Fitting an antibody to a bacterial response regulator

The binder, an antibody Fv, covers a mostly helical surface of a response regulator from a Bacillota bacterium. The patch mixes hydrophobic side chains with acidic ones and spills into neighboring loops.

Target: MIRVLIADDYLPFRQVLKDFLETANPRLQVVVQASNGRDALNLLEKNPVDVALIDIRMPIMDGMELCRLIRKGWGQHIGIITYTGLNSPRLTAQALQTGADLHFVKPFELFALQSAVIKLGDSSKVAAVSVG

Starting design: VH: QVQLQQSDAELVKPGASVKISCKASGYTFTEYNMHWAKQKPEQGLEWIGYINALSGSTKYNEKFKGKATLTADKSSSTAYMQLNSLTSEDSAVYFCKRFDEPHWGQGTTLTVSS VL: DIQMTQSPASLSVSVGETVTITCRASENILNAIAWYQQKQGKSPQLLVYAASKLADGVPSRFSGSGSGTQYSLKINSLQSEDFGSYYCQHYLLTPYTFGGGTRLEIK

Predicted complex (target, then binder):
């Protein structure tokens, strides 16, 4: 069982991701959801998570800061996938430098996301790769 | 090779129940969700729901809640669909289908006739 | 529920022609769409997924395209084995509804 966190302030897309991931593969379970980085951190302290899906643009604490704090608190024990709607090579590079293992730009293929979640959940540390 | 072998065609009376089986081989049964679909002549395909072959949890199309019950037996790598309170509207071909890298069963024809 | 409107319902065409089948989703499905071929008496077979990706072993004369709410399956230089029924299905949010189908006939 691969335990997933989704941190994204846009509920309709969060619902799409949860529904797809759990429908696509029986090993995936979305165990926590958060609408901002602060709530995500609080939930991570109470709930074991193997992979975090993080929208870069969130209120209160954005996804870059969340990514940095996850690496500080959990090291490489949590796989990190960041994503955004803004296609910017600079933003992609920043996410990877901040500690994301992978970065996706919308619109991205849902099966590609699922494959990335499984890969990070099954193996410890996967080399950071941007997927667009 | 991946194969989904469904049980034989059924001829049943209205009001009865039927249990259609789908035996999986050629892959690890618990690594893929099992979906079910209904196909009537001259009507297309309808998605019924799925079962998580690892946990046993299910999700149904609202149209089939109460009509269909999905189960799975991990030890025999077999998924089941039970259809209750059968009417002529349930006469159709029923398919099991592996989600992701999909493979379909050969179909099970159900005929509900008095 | 997301509805899939597939057209045309049937086509009568000759070998060698080019065919386009369309599906319109009632809302953006983010390319989460598959296309299936079903020959009479057989189960459906995957042709295309993720709007444009060919399944393994599918001839290159098949192609998928589209985005948002508008999607198409194209068959170039139609062969005799291509006659049958075609269905689209979205897989964005359950229920994973199918299009109404397209029957592709010789003539």
């Amino acid at each position: 069982m691969i335990r997933v966190l989704i941190a994204d302030d846009y509920l309709p897309f969060r619902q799409v991701l949860k529904d797809f991931l759990e429908t696509a593969n029986p090993r995936l379970q979305v165990v926590v959801q958060a609408s901002n980085g602060r709530d995500a951190l609080n939930l991570l302290e109470k709930n074991p998570v193997d992979v975090a899906l993080i929208d870069i643009r969130m209120p209160i604490m954005d996804g870059m800061e969340l990514c940095r704090l996850i690496r500080k608190g959990w090291g490489q024990h949590i796989g990190i996938i960041t994503y955004t709607g803004l296609n910017s090579p600079r933003l992609t590079a920043q996410a990877l430098q901040t500690g994301a293992d992978l970065h996706f730009v919308k619109p991205f293929e849902l099966f590609a996301l699922q494959s990335a979640v499984i890969k990070l959940g099954d193996s410890s540390k996967v080399a950071a790769v941007s997927v667009g | 090779q991946v194969q989904l072998q469904q049980s034989d065609a059924e001829l049943v009376k209205p009001g009865a129940s039927v249990k259609i089986s789908c035996k999986a081989s050629g892959y690890t049964f618990t690594e893929y969700n099992m979906h079910w679909a209904k196909q009537k002549p001259e009507q297309g395909l309808e998605w019924i729901g799925y079962i998580n072959a690892l946990s046993g949890s299910t999700k149904y199309n609202e149209k089939f809640k109460g009509k269909a019950t999905l189960t799975a037996d991990k030890s025999s790598s077999t998924a089941y669909m039970q259809l209750n309170s059968l009417t002529s509207e349930d006469s159709a071909v029923y398919f099991c289908k592996r989600f992701d890298e999909p493979h379909w069963g050969q179909g099970t024809t159900l005929t509900v006739s008095s | 529920d997301i509805q899939m409107t597939q057209s045309p319902a049937s086509l009568s065409v000759s070998v060698g022609e080019t065919v386009t089948i369309t599906c319109r989703a009632s809302e953006n499905i983010l390319n989460a769409i598959a296309w299936y071929q079903q020959k009479q008496g057989k189960s459906p077979q995957l042709l295309v997924y993720a709007a444009s990706k060919l399944a393994d072993g599918v001839p290159s004369r098949f192609s998928g395209s589209g985005s948002g709410t508008q999607y198409s399956l194209k068959i170039n230089s139609l062969q005799s084995e291509d006659f049958g029924s075609y269905y689209c299905q979205h897989y964005l949010l359950t229920p994973y509804t199918f299009g109404g189908g397209t029957r592709l006939e010789i003539k």

All structures and binding changes here are a computer model's predictions, not measurements. H: and L: mark the binder's heavy and light chains, each numbered sequentially, and unprefixed residues are the target's. Each mutant is compared with the parent, the best design so far.

Is H:T30M+H:S55T+H:D100S worth synthesizing for tighter predicted binding? H:T30 grazes P26, H:S55 has no steady contact, and H:D100, in CDR-H3, rests on F111 and hydrogen-bonds to Q114. Yes, binding is predicted to improve, and this mutant becomes the parent. H:M30 still grazes P26, H:T55 brushes M1, and H:S100 hydrogen-bonds to the backbone of A24. A small, neutral residue may sit more easily than a charge beside F111, but no single swap can be credited.

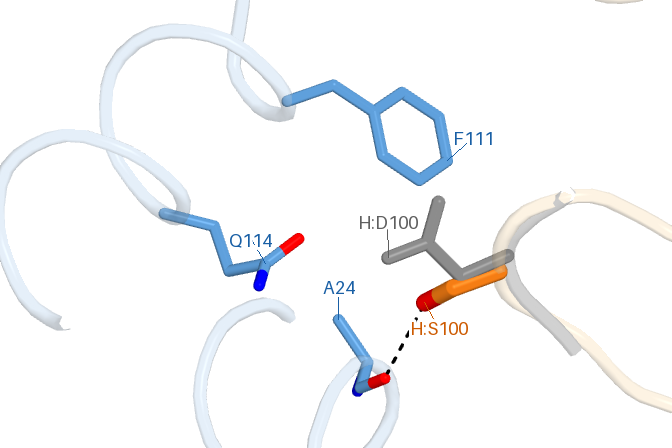
H:D100S with target A24, F111 and Q114, showing the old side chain in gray, the new in orange and the target's residues in blue. The close-ups each come from a single predicted structure, whose polar contacts are dashed; the discussion ignores those that don't recur across predictions.

Would L:Y91H be expected to bind less well than the parent? This CDR-L3 tyrosine lies against F20 and F111. Yes, it is predicted to bind far less well, and the model cannot place it reliably. The smaller, more polar histidine may be a poor partner for two phenylalanines.

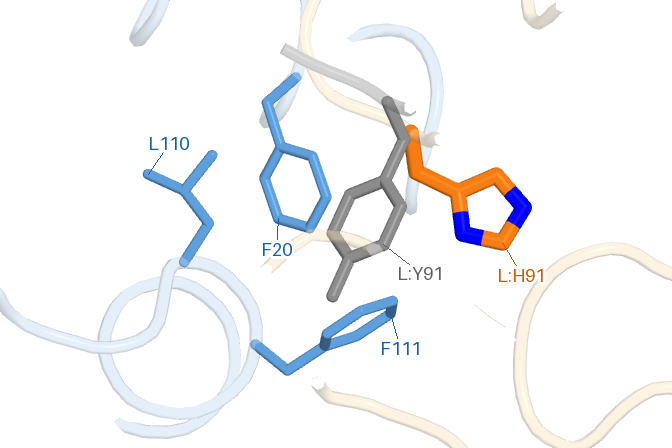
L:Y91H with target F20, L110 and F111.

If we introduce H:K59L+H:F99G+L:L92P, should we expect improvement? H:K59 forms a salt bridge with D19, H:F99 nestles against F20, A24 and F111, and L:L92 meets V16. No, expect a steep decline, with no dependable docking. The mutant removes a charge pair and a central ring while constraining CDR-L3 with proline, and any of these could be responsible.

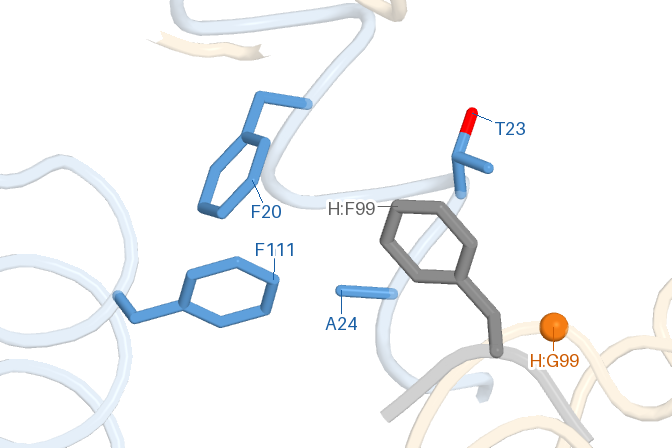
H:F99G with target F20, T23, A24 and F111.

What is the call on H:Y32K+H:F99L+L:L92F: keep, cut or indifferent? H:Y32, in CDR-H1, skims P26, while H:F99 and L:L92 make the hydrophobic contacts just described. Cut, since predicted binding is much worse and the complex is uncertain. Leucine may underfill the space at H:99, or phenylalanine crowd V16, but the lysine is also a suspect.

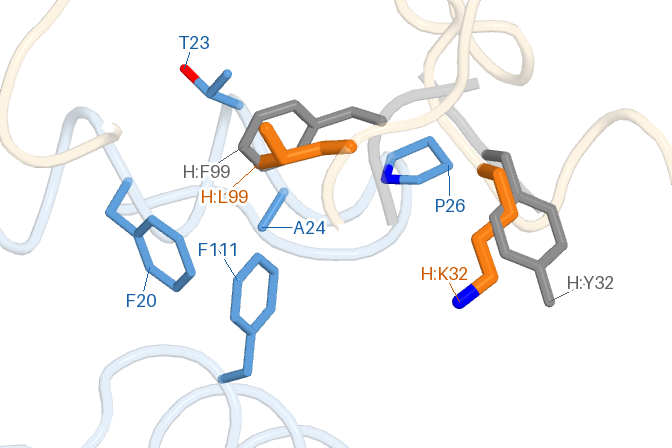
H:F99L and H:Y32K with target F20, T23, A24, P26 and F111.

Is H:Y32G+L:L30T+L:Y49D expected to enhance or reduce affinity? H:Y32 skims P26, L:L30 leans on F13, and the framework residue L:Y49 lightly touches E109 and F111. It is expected to reduce affinity sharply, leaving no trustworthy binding geometry. Aspartate could repel E109, threonine offers F13 less hydrophobic surface, and glycine could loosen CDR-H1. Their effects cannot be separated.

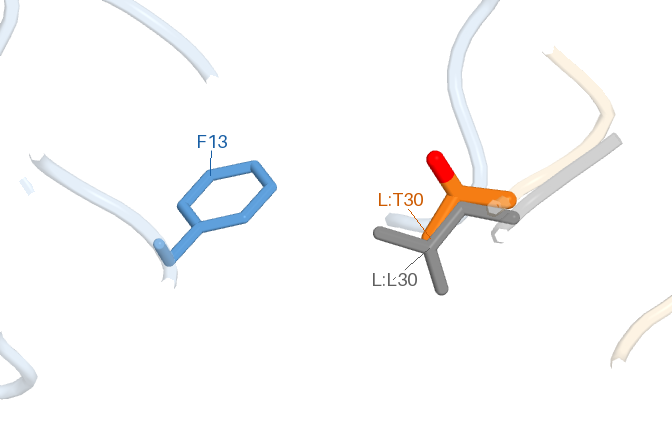
L:L30T with target F13, the mutant laid onto the parent's pose.

Is L:Y91F predicted to be the better binder? The parent's tyrosine contacts F20 and F111, and this swap removes only its hydroxyl. No, it is predicted to be far worse, with no settled placement. Since histidine also fares badly, the site seems to need both tyrosine's ring and its hydroxyl. No hydrogen bond from that hydroxyl to the target is seen, so the contacts leave its role unexplained.

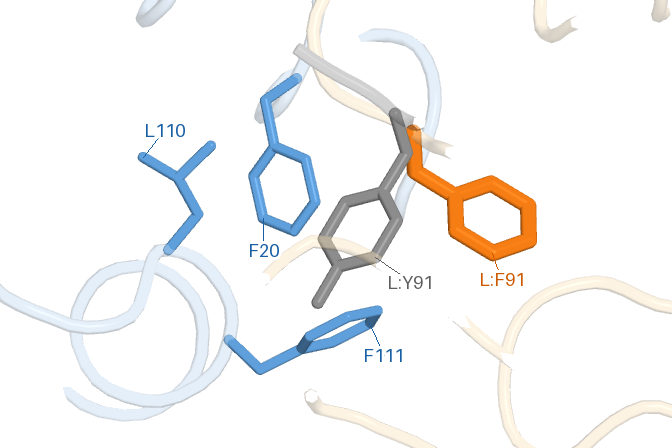
L:Y91F with target F20, L110 and F111.

Do the predictions make H:Y50Q worth synthesizing? This CDR-H2 tyrosine presses against T23. No, predicted binding falls a long way, and the model loses confidence in the complex. Flexible, polar glutamine probably cannot replace the broad, flat face that the ring presents to T23.

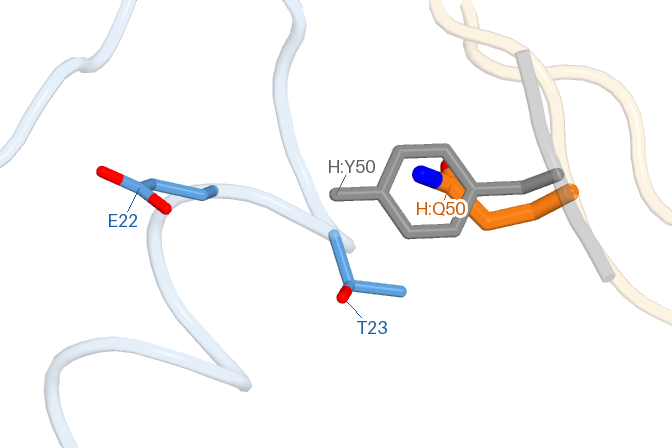
H:Y50Q with target E22 and T23.

Would H:Y50F, replacing that same tyrosine against T23, be expected to bind less well? No, it is predicted to bind about as well, and the parent stays. Phenylalanine keeps the T23 contact, although L:T94 no longer sits snugly against D19. Together with the glutamine result, this suggests that the ring matters here and the hydroxyl is dispensable.

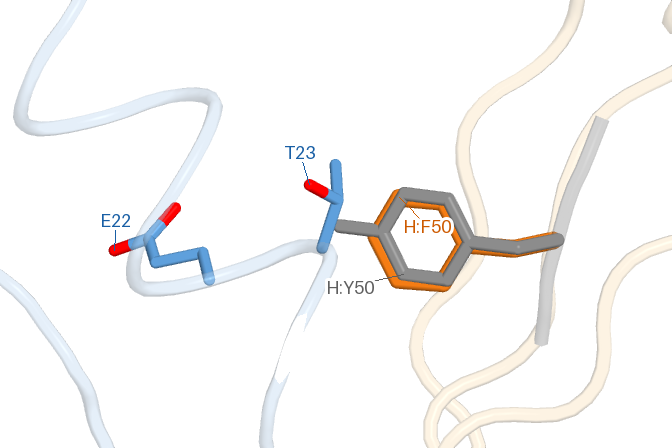
H:Y50F with target E22 and T23.

If we introduce L:Y96Q, should the binder improve? This CDR-L3 tyrosine also rests against T23. Yes, improvement is expected, and the mutant becomes the parent. Glutamine only brushes T23, but H:F99 now meets that residue, and H:S100 settles against A24 and F111. Meanwhile, close packing is lost between H:F99 and F20, L:K53 and E109, and L:T94 and D19. Removing a bulky ring may let CDR-H3 seat more favorably.

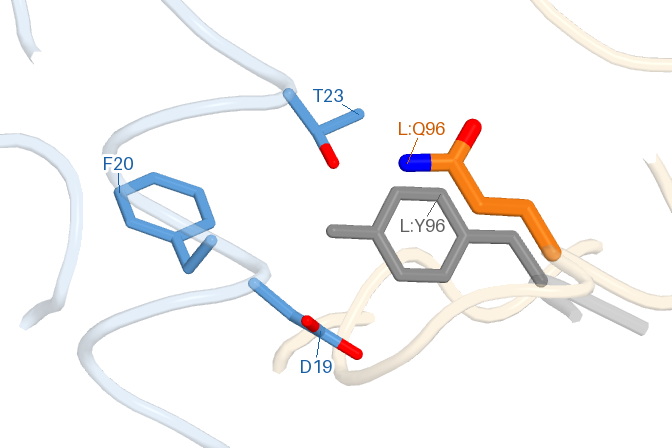
L:Y96Q with target D19, F20 and T23.

Should we keep, cut or be indifferent to L:L93I? The leucine, in CDR-L3, lies across Q15, V16 and D19. Indifferent, as predicted binding is flat, so the parent is unchanged. Isoleucine holds V16 and D19 but gives up Q15, while L:T94 regains its packing with D19. The two equally sized hydrophobic side chains appear to do much the same job.

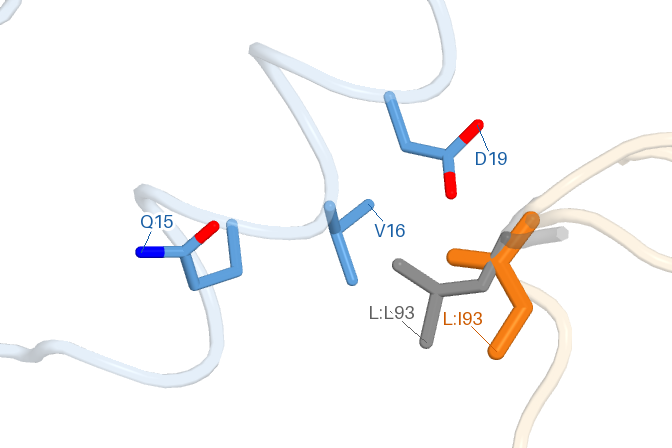
L:L93I with target Q15, V16 and D19.

Is H:Y32I expected to raise or lower affinity? The tyrosine makes only glancing contact with P26. It is expected to lower affinity greatly, and no reliable complex emerges. So light a contact does not explain the loss. The ring may instead support the heavy-chain loops, which would also fit the poor showing of the mutants carrying lysine or glycine here.

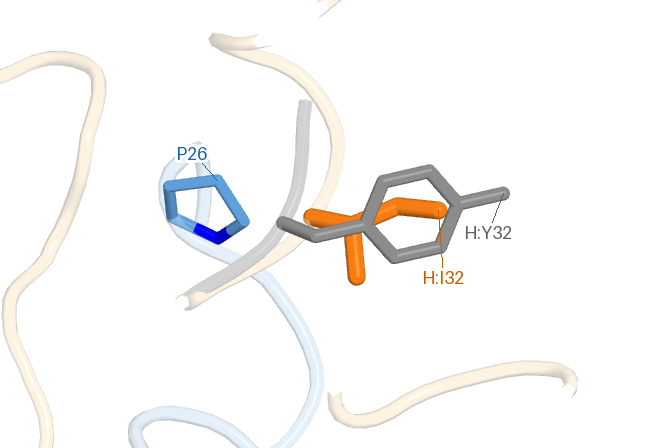
H:Y32I with target P26.

Does the model favor L:L30M over the parent? This CDR-L1 leucine leans on F13. Yes, it is predicted to bind better and becomes the parent. Methionine meets the same F13, so no new partner explains the gain. Its longer, more flexible chain and polarizable sulfur may fit the aromatic ring more closely.

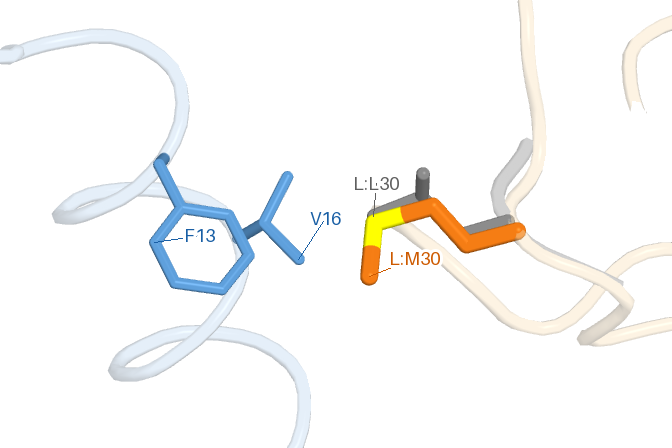
L:L30M with target F13 and V16.

Is H:A53L+L:A32S+L:L93I worth making for tighter predicted binding? H:A53 has no lasting target contact, L:A32 grazes L110, and L:L93 touches V16 and D19. Probably not, because predicted binding is about the same, and the parent stands. Each replacement keeps its predecessor's contacts, or lack of them. Two swaps are peripheral and the third is conservative, which may explain the indifference.

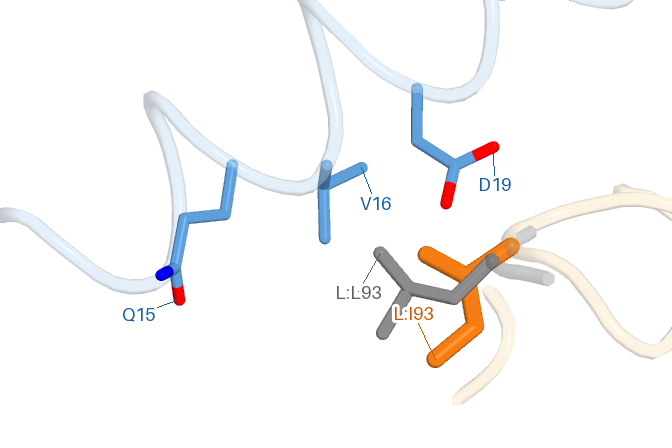
L:L93I with target Q15, V16 and D19.

Would H:G56D be expected to bind less well? This CDR-H2 glycine makes no consistent contact with the target. No, it is predicted to bind about as well, and it is not carried forward. Aspartate finds no partner either, so its charge probably lies too far away to matter.

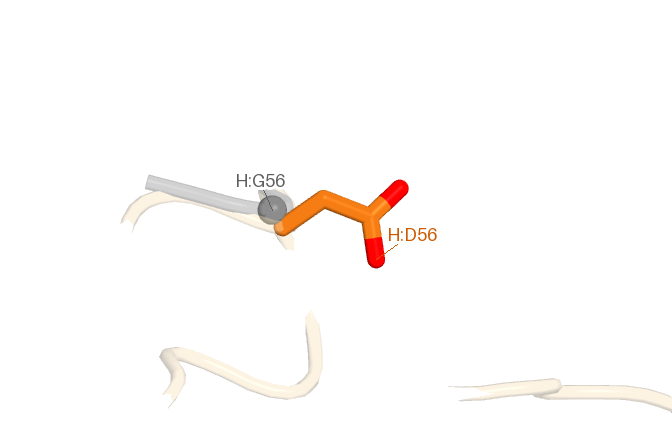
H:G56D, with no target residue close enough to draw.

The best design overall carries H:T30M+H:S55T+H:D100S+L:L30M+L:Y96Q. It is predicted to bind far better than the starting design, with a confidently modelled interface.

Final design: VH: QVQLQQSDAELVKPGASVKISCKASGYTFMEYNMHWAKQKPEQGLEWIGYINALTGSTKYNEKFKGKATLTADKSSSTAYMQLNSLTSEDSAVYFCKRFSEPHWGQGTTLTVSS VL: DIQMTQSPASLSVSVGETVTITCRASENIMNAIAWYQQKQGKSPQLLVYAASKLADGVPSRFSGSGSGTQYSLKINSLQSEDFGSYYCQHYLLTPQTFGGGTRLEIK

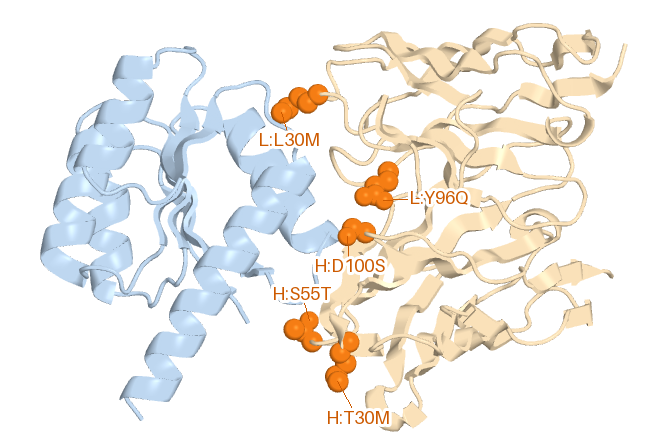
The whole final complex, with the target pale blue, the binder pale orange and side chains that differ from the start as orange spheres.

The predictions favor hydrophobic cover for this target's helical face: tyrosine specifically at L:91 against F20 and F111, an aromatic ring at H:50 against T23, methionine at L:30 against F13, and leucine or isoleucine at L:93 against V16. Near T23, glutamine is preferred to tyrosine at L:96. The best design also retains H:F99 against T23, A24 and F111, and L:L92 against V16, and places small H:S100 beside A24 and F111, though these positions are changed only in combinations.

Around that core, the modelled interface pairs H:K59 with D19 and L:K53 with E109. L:T94 hydrogen-bonds to D19, H:N33 and H:N52 to the target's backbone, and H:L54 covers M1, P26 and R27. The predictions argue against replacing L:Y91, removing the ring at H:50, or treating H:Y32 as expendable because it touches the target so lightly.